# Fitting a nanobody to glucosamine--fructose-6-phosphate aminotransferase

This site on glucosamine--fructose-6-phosphate aminotransferase from Pseudomonadota posed a mixed chemical problem. Its strands displayed aromatic and aliphatic side chains beside charged ones, and a neighboring helix was polar. A binder had to cover hydrophobic surface without stranding polar groups away from water.

Target sequence: MSEKFPMILLPASVGAWGADAFSSTLKAELERLRSDVLPIAHAVGAGNRLDDSDLGIIVNEVRSDESRIYARVGVFFAEIIDCVTCGGGSGMRDEAYCELSVTIDRATGEAGFVPL

Starting nanobody: DVQLVESGGGLVQPGGSLRLSCAASGDISSFDYLGWYRQAPGKQRELVATIRSNGNIYYADSVKGRFTISRDNAKNTVYLQMNSLRPEDTAVYYCNAWRLGSSGSLEQYWGQGTLVTVSS

Modelled complex:
């Protein structure tokens, strides 16, 4: 048995499918998950730290078939770049962005996330 | 409803500069994200730069240090200053804006695009 992803549910998003509020619902639900769930760490440079305190989601593209919803989302967040010449222990904050493919089962709300 | 109209595209030599403008028919201060995307022939549309309502600015790695996004809320205009242009910057550039609507829907607006060609 192979478990590639923890089971994550997006019940509000699947419940809003077909309504005007779907994209804003998806955005809000994903923003609550943050980097604990969303696989965005690969967009952070080696030795840099991830800062998801202002994490934002944009829904770039949505499509569906009979069983699933597919969304391409953009994730805005930050990385902290250590700077030995900047003084003190504070690093430089730089904006970061990556895209994810989100798949949602229309019956169950079970979601998968794949970095793009 | 908001309309976005891009201008400032054209033909320019490598190393040259262009300034793109995106004139909005409505109040741009209400948007959560204002940005520029581009699409080269045969490629997917990609994000170039954004300004978020919290003041955070993102640039794609391919344009950092060469492009500057800015806005003038009084003129309802977003700009993209493009310096040190390269042939790979050739694309149709689109202005884009996102906000939450009063009904909870996410409102997204796109311009029709302005062509930038970088060629000797």
């Amino acid at each position: 048995m192979s478990e590639k992803f923890p089971m994550i549910l997006l019940p509000a998003s699947v419940g809003a499918w077909g309504a005007d509020a779907f994209s804003s619902t998806l955005k809000a639900e994903l923003e609550r998950l943050r980097s604990d769930v969303l696989p965005i760490a690969h967009a952070v440079g080696a030795g840099n730290r991830l800062d998801d305190s202002d994490l934002g989601i944009i829904v770039n593209e949505v499509r569906s078939d009979e069983s699933r919803i597919y969304a391409r989302v953009g994730v805005f967040f930050a990385e902290i770049i250590d700077c030995v010449t900047c003084g003190g222990g504070s690093g430089m904050r730089d904006e970061a962005y990556c895209e994810l493919s989100v798949t949602i089962d229309r019956a169950t709300g079970e979601a998968g996330f794949v970095p793009l | 409803d908001v309309q976005l109209v891009e201008s400032g595209g054209g033909l320019v030599q490598p190393g040259g500069s262009l300034r793109l403008s995106c004139a909005a028919s409505g109040d741009i201060s209400s948007f959560d994200y204002l940005g520029w995307y581009r699409q080269a022939p045969g490629k997917q549309r990609e994000l170039v730069a954004t300004i978020r309502s919290n003041g955070n600015i993102y640039y794609a790695d391919s344009v950092k240090g060469r492009f500057t996004i800015s806005r003038d809320n009084a003129k309802n205009t977003v700009y993209l200053q493009m310096n040190s242009l390269r042939p790979e910057d050739t694309a149709v550039y689109y202005c884009n804006a996102w906000r939450l609507g009063s009904s909870g829907s996410l409102e997204q607006y796109w311009g029709q695009g302005t062509l930038v060609t970088v060629s000797s």

All structures were computational predictions, and all outcomes were calculated from their interfaces rather than measured. Residues are numbered sequentially along each chain, not by an antibody scheme.

Initially, the binder's CDR2 lay over target Phe76 and Glu95 through Tyr97, while CDR3 reached the helix around target Ser24. Each variant was built on the running best, beginning with this design.

## 1. L100V and G104T

Together, L100V and G104T basically left predicted binding as it was. In CDR3, Val100 lost leucine's glancing contact with target Ser24, while Thr104 kept the backbone hydrogen bond to that serine, a bond needing no particular side chain. Neither swap was kept.

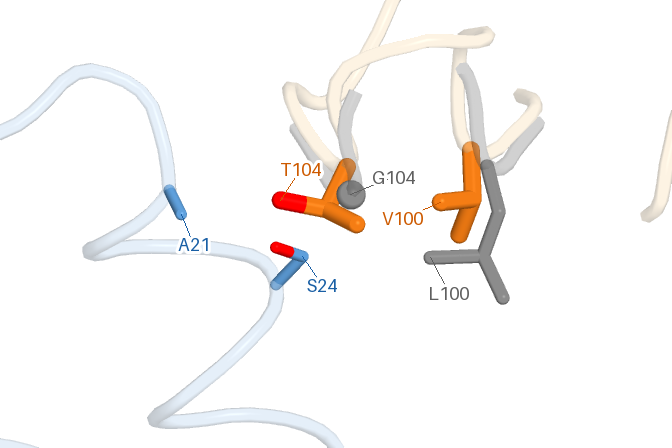
L100V and G104T near target Ala21 and Ser24, with old side chains gray, new ones orange and target residues blue. Here and below, any dashes link polar atoms that lie close in one sampled model; the text counts only contacts that most of the models share.

## 2. Y58A

Y58A was predicted to be highly unfavorable for binding. The binder's CDR2 tyrosine had rested against target Phe76, Glu95, Ala96 and Tyr97, and with alanine the complex could not be modelled reliably. A methyl group probably could not replace that broad ring, so tyrosine stayed.

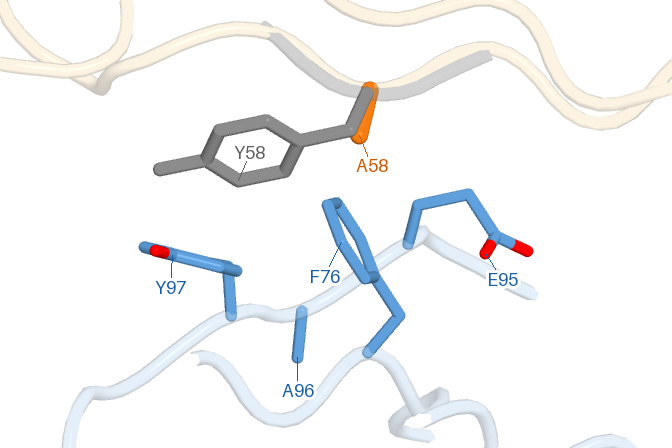
Y58A laid onto the earlier pose, beside target Phe76, Glu95, Ala96 and Tyr97.

## 3. N56R and W98Q

Relative to the running best, N56R and W98Q made the predicted interaction much stronger. In CDR2, Asn56 had contacted only target Glu95. Arginine added a salt bridge to target Asp54 and lay against target Arg93 despite their like charges.

In CDR3, Trp98 had covered target Ile58 and Val59. Glutamine kept the first contact and hydrogen-bonded to the valine's backbone, while binder Tyr33 gained a bond to the backbone of target Ile57. Satisfying the strand's polar groups may have helped, though the swaps' contributions were not separated. Both were carried forward.

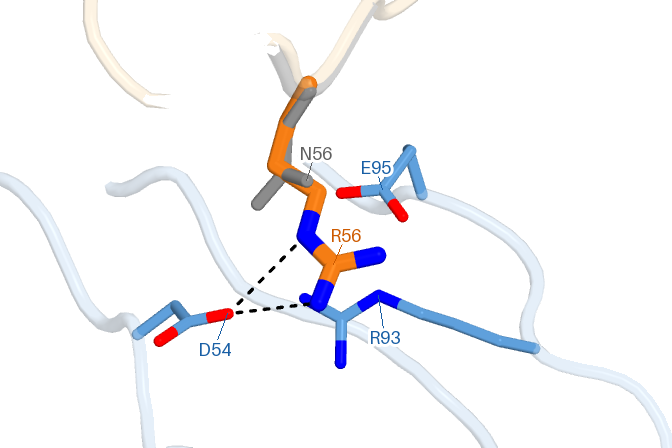
N56R beside target Asp54, Arg93 and Glu95.

## 4. L100T

With L100T in place, the binder was expected to bind about as well. Threonine, like leucine, only grazed target Ser24. Binder Tyr33 gained packing against target Ile57 while binder Leu106 lost target Lys27, perhaps an even trade. The swap was dropped.

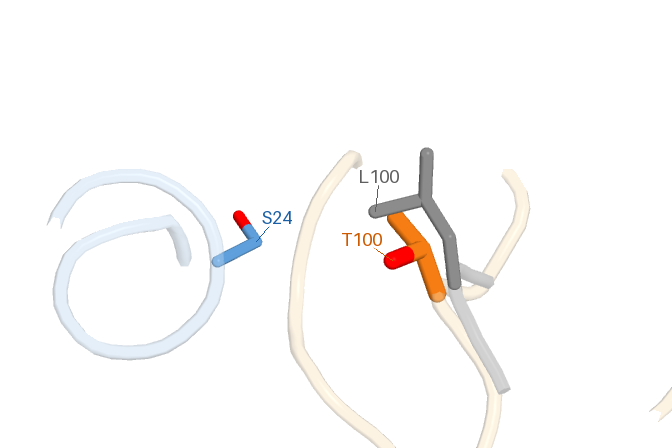
L100T beside target Ser24.

## 5. I57L and Y58W

What I57L and Y58W did was sharply reduce predicted binding. Binder position 57 remained peripheral, and tryptophan met the same target residues as tyrosine. Elsewhere, binder Tyr37 gained a hydrogen bond to target Asn60, but binder Tyr33 and Gln98 lost their bonds to the target backbone, and binder Leu106 left target Ser24. The larger ring may have shifted the nanobody. Neither swap was kept.

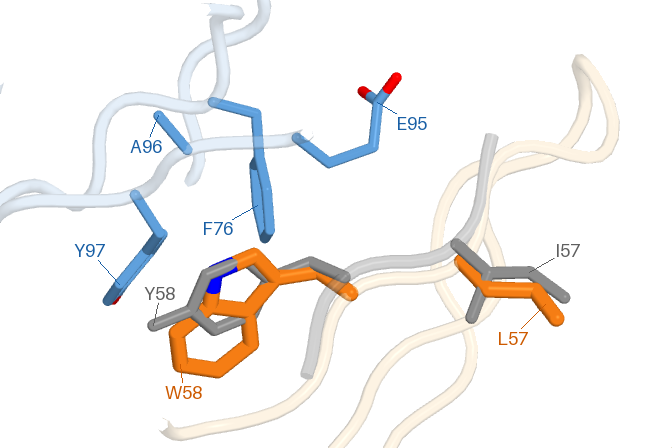
I57L and Y58W near target Phe76, Glu95, Ala96 and Tyr97.

## 6. R56H

R56H was neutral for computed binding. Histidine gave up the salt bridge but hydrogen-bonded to target Asp54 and Arg93, retaining the packing against Arg93 and Glu95. Polar bonds without the charge repulsion apparently compensated. Arginine stayed.

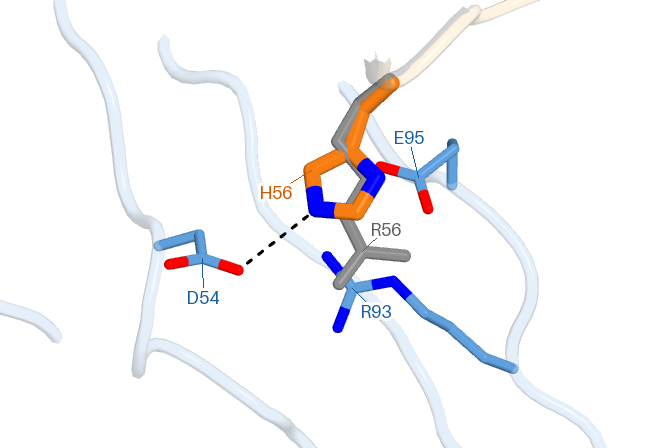
R56H beside target Asp54, Arg93 and Glu95.

## 7. Y58R

Y58R made the modelled interaction far weaker than in the running best and was discarded. No dependable binding arrangement emerged. Since alanine had also fared badly, the patch around target Phe76 and Tyr97 seemed to need a ring rather than length alone.

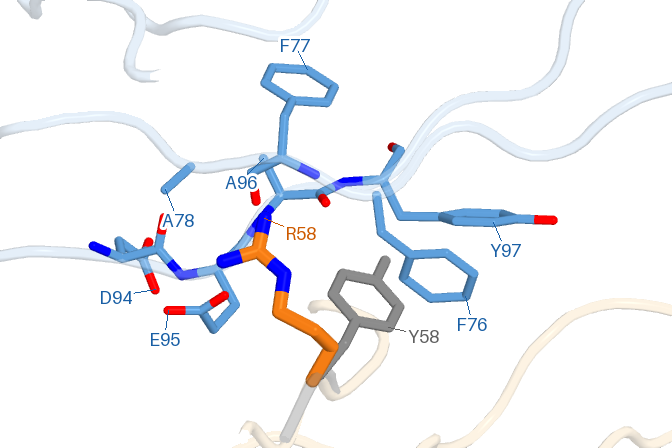
Y58R laid onto the earlier pose, near target Phe76 and Asp94 through Tyr97.

## 8. R56L and L106Q

Carrying R56L and L106Q, the binder was expected to bind much worse. Its Leu56 touched target Asp54 and Glu95 without pairing with their charges. Binder Leu106 had nestled among target Ser23, Ser24, Lys27 and Val59, whereas glutamine only skimmed the helix region. Binder Tyr33 and Gln98 again lost their bonds to the target backbone. Either swap could have been responsible, and both were dropped.

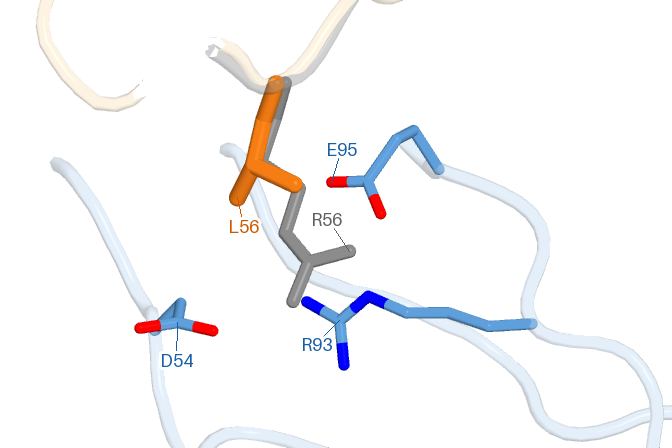
R56L beside target Asp54, Arg93 and Glu95.

## 9. R52T and I57P

R52T and I57P greatly reduced predicted binding, leaving the nanobody's placement uncertain. Binder Arg52 had hydrogen-bonded to the backbone of target Asp54 and leaned on target Phe76. Threonine may have been too short, or proline may have distorted CDR2. Neither was retained.

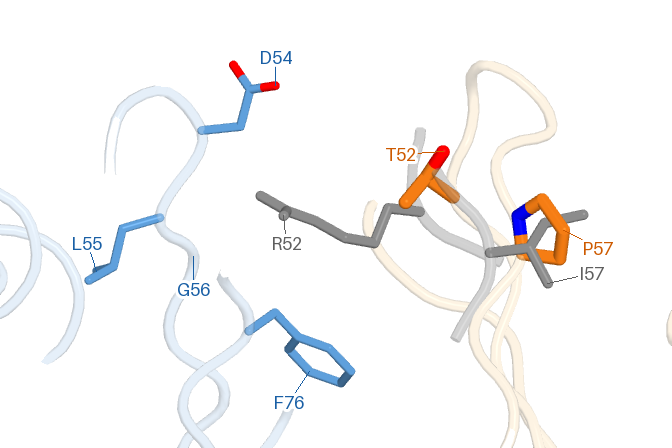
R52T and I57P laid onto the earlier pose, near target Asp54, Leu55, Gly56 and Phe76.

## 10. R56Y and L106R

R56Y with L106R was strongly unfavorable for computed binding and was discarded. Without a trustworthy model, the new contacts were unknown. Losing the salt bridge to target Asp54 and bringing positive charge toward target Lys27 were both possible causes.

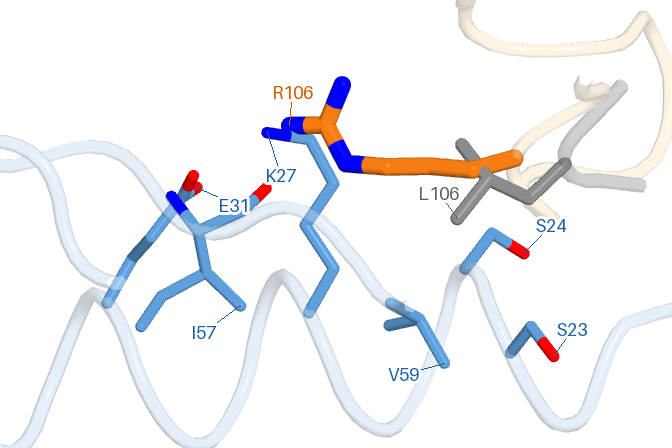
L106R laid onto the earlier pose, near target Ser23, Ser24, Lys27 and Val59.

## 11. L100V

Relative to the running best, L100V made the predicted interaction stronger and was carried forward. Where leucine had brushed target Ser24, valine settled against both Ser24 and Lys27, although binder Leu106 lost that lysine. Binder Tyr33 gained packing against target Ile57, and binder Ser105 bonded to the backbone of target Asp20.

A compact, nonpolar branch apparently suited the helix better than polar threonine. Valine had brought no gain in variant 1, alongside G104T and before N56R and W98Q, so its benefit seemed to depend on context.

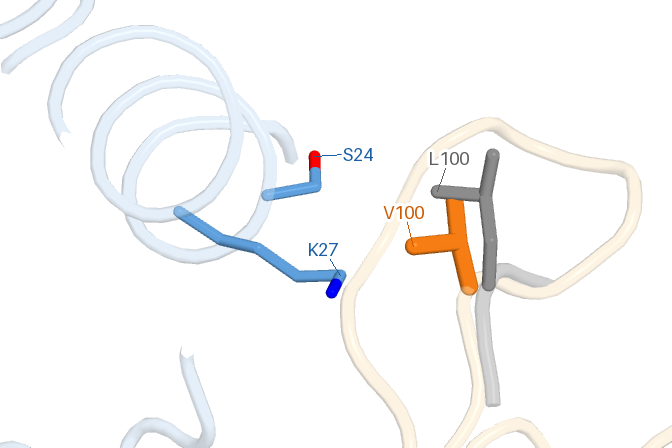
L100V beside target Ser24 and Lys27.

## 12. R56N and V100L

With R56N and V100L, the binder was expected to bind worse. Asparagine forfeited the salt bridges that arginine by now made to both target Asp54 and Glu95, and leucine gave up valine's fit against the helix. Their costs could not be separated, and neither reversion was kept.

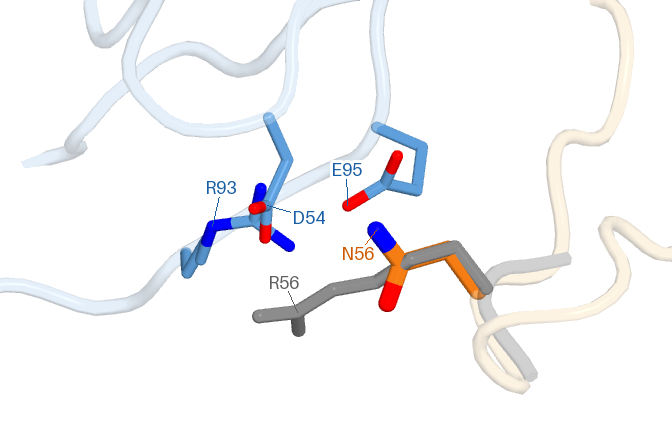
R56N beside target Asp54, Arg93 and Glu95.

## 13. D32E and Q108N

What D32E and Q108N did was boost predicted binding. In CDR1, Asp32 had scarcely reached target Lys27. Glutamate, one methylene longer, formed a salt bridge with it, despite approaching target Glu31. In CDR3, Asn108 stayed marginal near target Val59 and Asn60 and lost a faint contact with Ile58. The bridge offered a plausible explanation, but neither swap was tested alone. Both joined the running best.

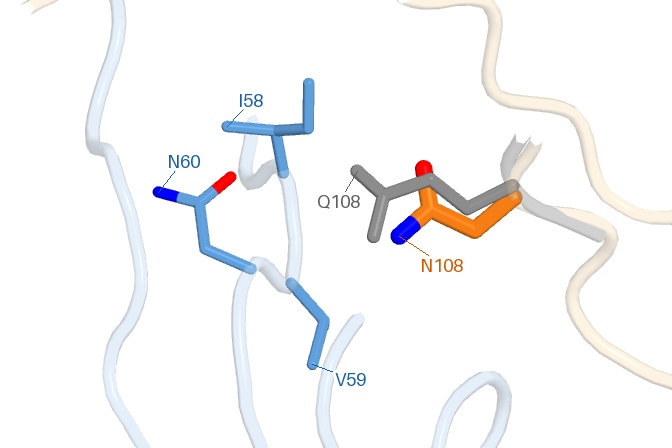
Q108N beside target Ile58, Val59 and Asn60.

## 14. S105R

S105R was neutral for modelled binding and was not kept. The CDR3 serine had made only light contacts, while arginine formed a salt bridge with target Asp20. On that loop, the costs of shedding water and ordering a long side chain may have cancelled the attraction.

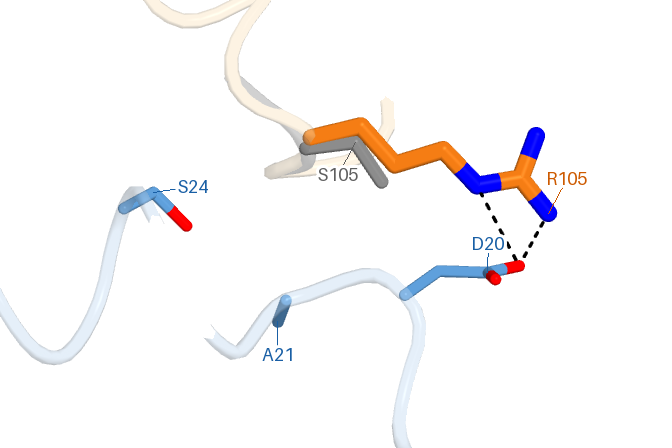
S105R beside target Asp20, Ala21 and Ser24.

## 15. G104S and S105T

G104S and S105T made the predicted interaction neither stronger nor weaker. Binder Ser104 preserved the backbone hydrogen bond to target Ser24, and binder Thr105 remained at the fringe. These small side chains apparently added little, and the running best stood.

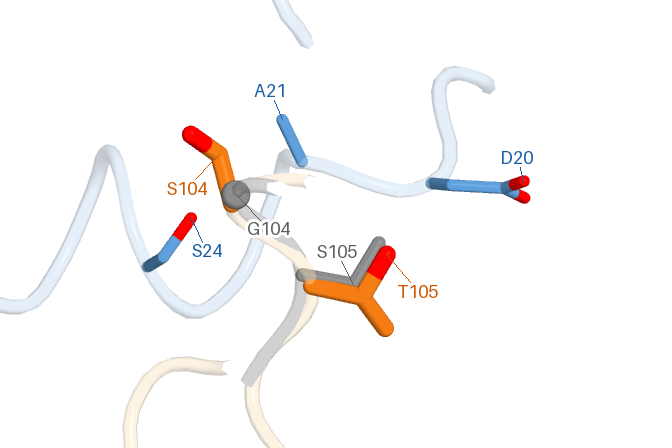
G104S and S105T near target Asp20, Ala21 and Ser24.

## 16. R56K and I57L

With R56K and I57L in place, the binder was expected to bind about the same. Lysine still lay against target Arg93 and Glu95 but made neither salt bridge, and binder Leu57 hardly engaged the target. A new hydrogen bond from binder Asn54 to target Asp54 may have compensated. Neither swap was adopted.

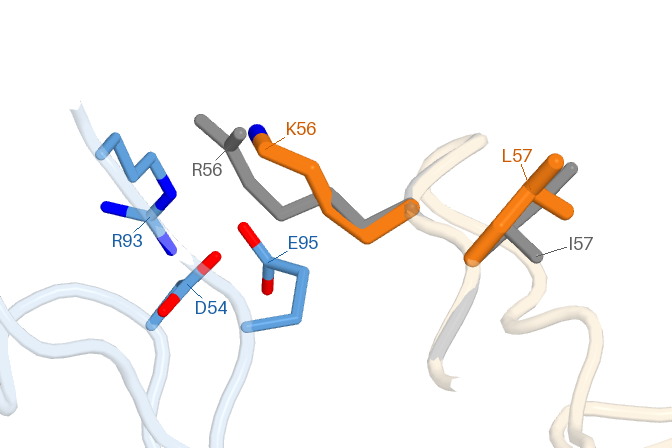
R56K and I57L near target Asp54, Arg93 and Glu95.

## What the target wanted from a binder

The overall best was variant 13, carrying D32E, N56R, W98Q, L100V and Q108N. Its interface was confidently modelled, and its predicted binding far exceeded that of the start.

Final sequence: DVQLVESGGGLVQPGGSLRLSCAASGDISSFEYLGWYRQAPGKQRELVATIRSNGRIYYADSVKGRFTISRDNAKNTVYLQMNSLRPEDTAVYYCNAQRVGSSGSLENYWGQGTLVTVSS

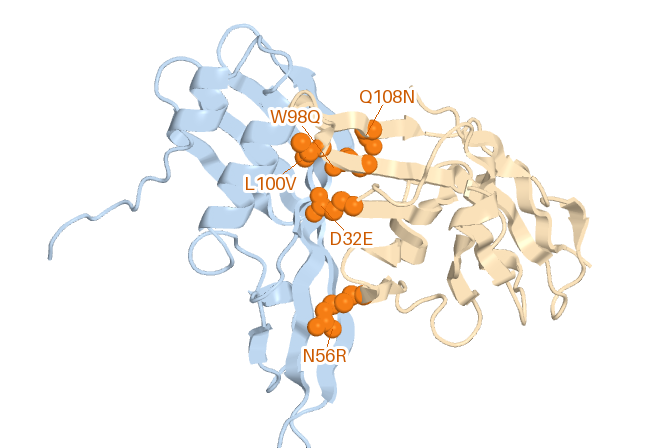
The final complex, with the target pale blue, the binder pale orange and changed side chains as orange spheres.

The predictions favored covering target Phe76 with binder Tyr33, Leu47, Thr50, Arg52 and Tyr58, with tyrosine at 58 the clearest requirement. Binder position 56 suited a polar side chain able to reach target Arg93 and Glu95, whether arginine, histidine or lysine. Along the strand, the better designs bonded binder Tyr33 and Gln98 to the target backbone. Against the helix they placed nonpolar Val100 and Leu106, with binder Glu32 pairing with target Lys27.

The predictions disfavored alanine or arginine at binder position 58, along with paired swaps that enlarged that ring, replaced Leu106 and Arg56 together, or combined loss of Arg52 with a CDR2 proline. Changes at binder positions 104 and 105 brought no computed gain, even when one added a salt bridge.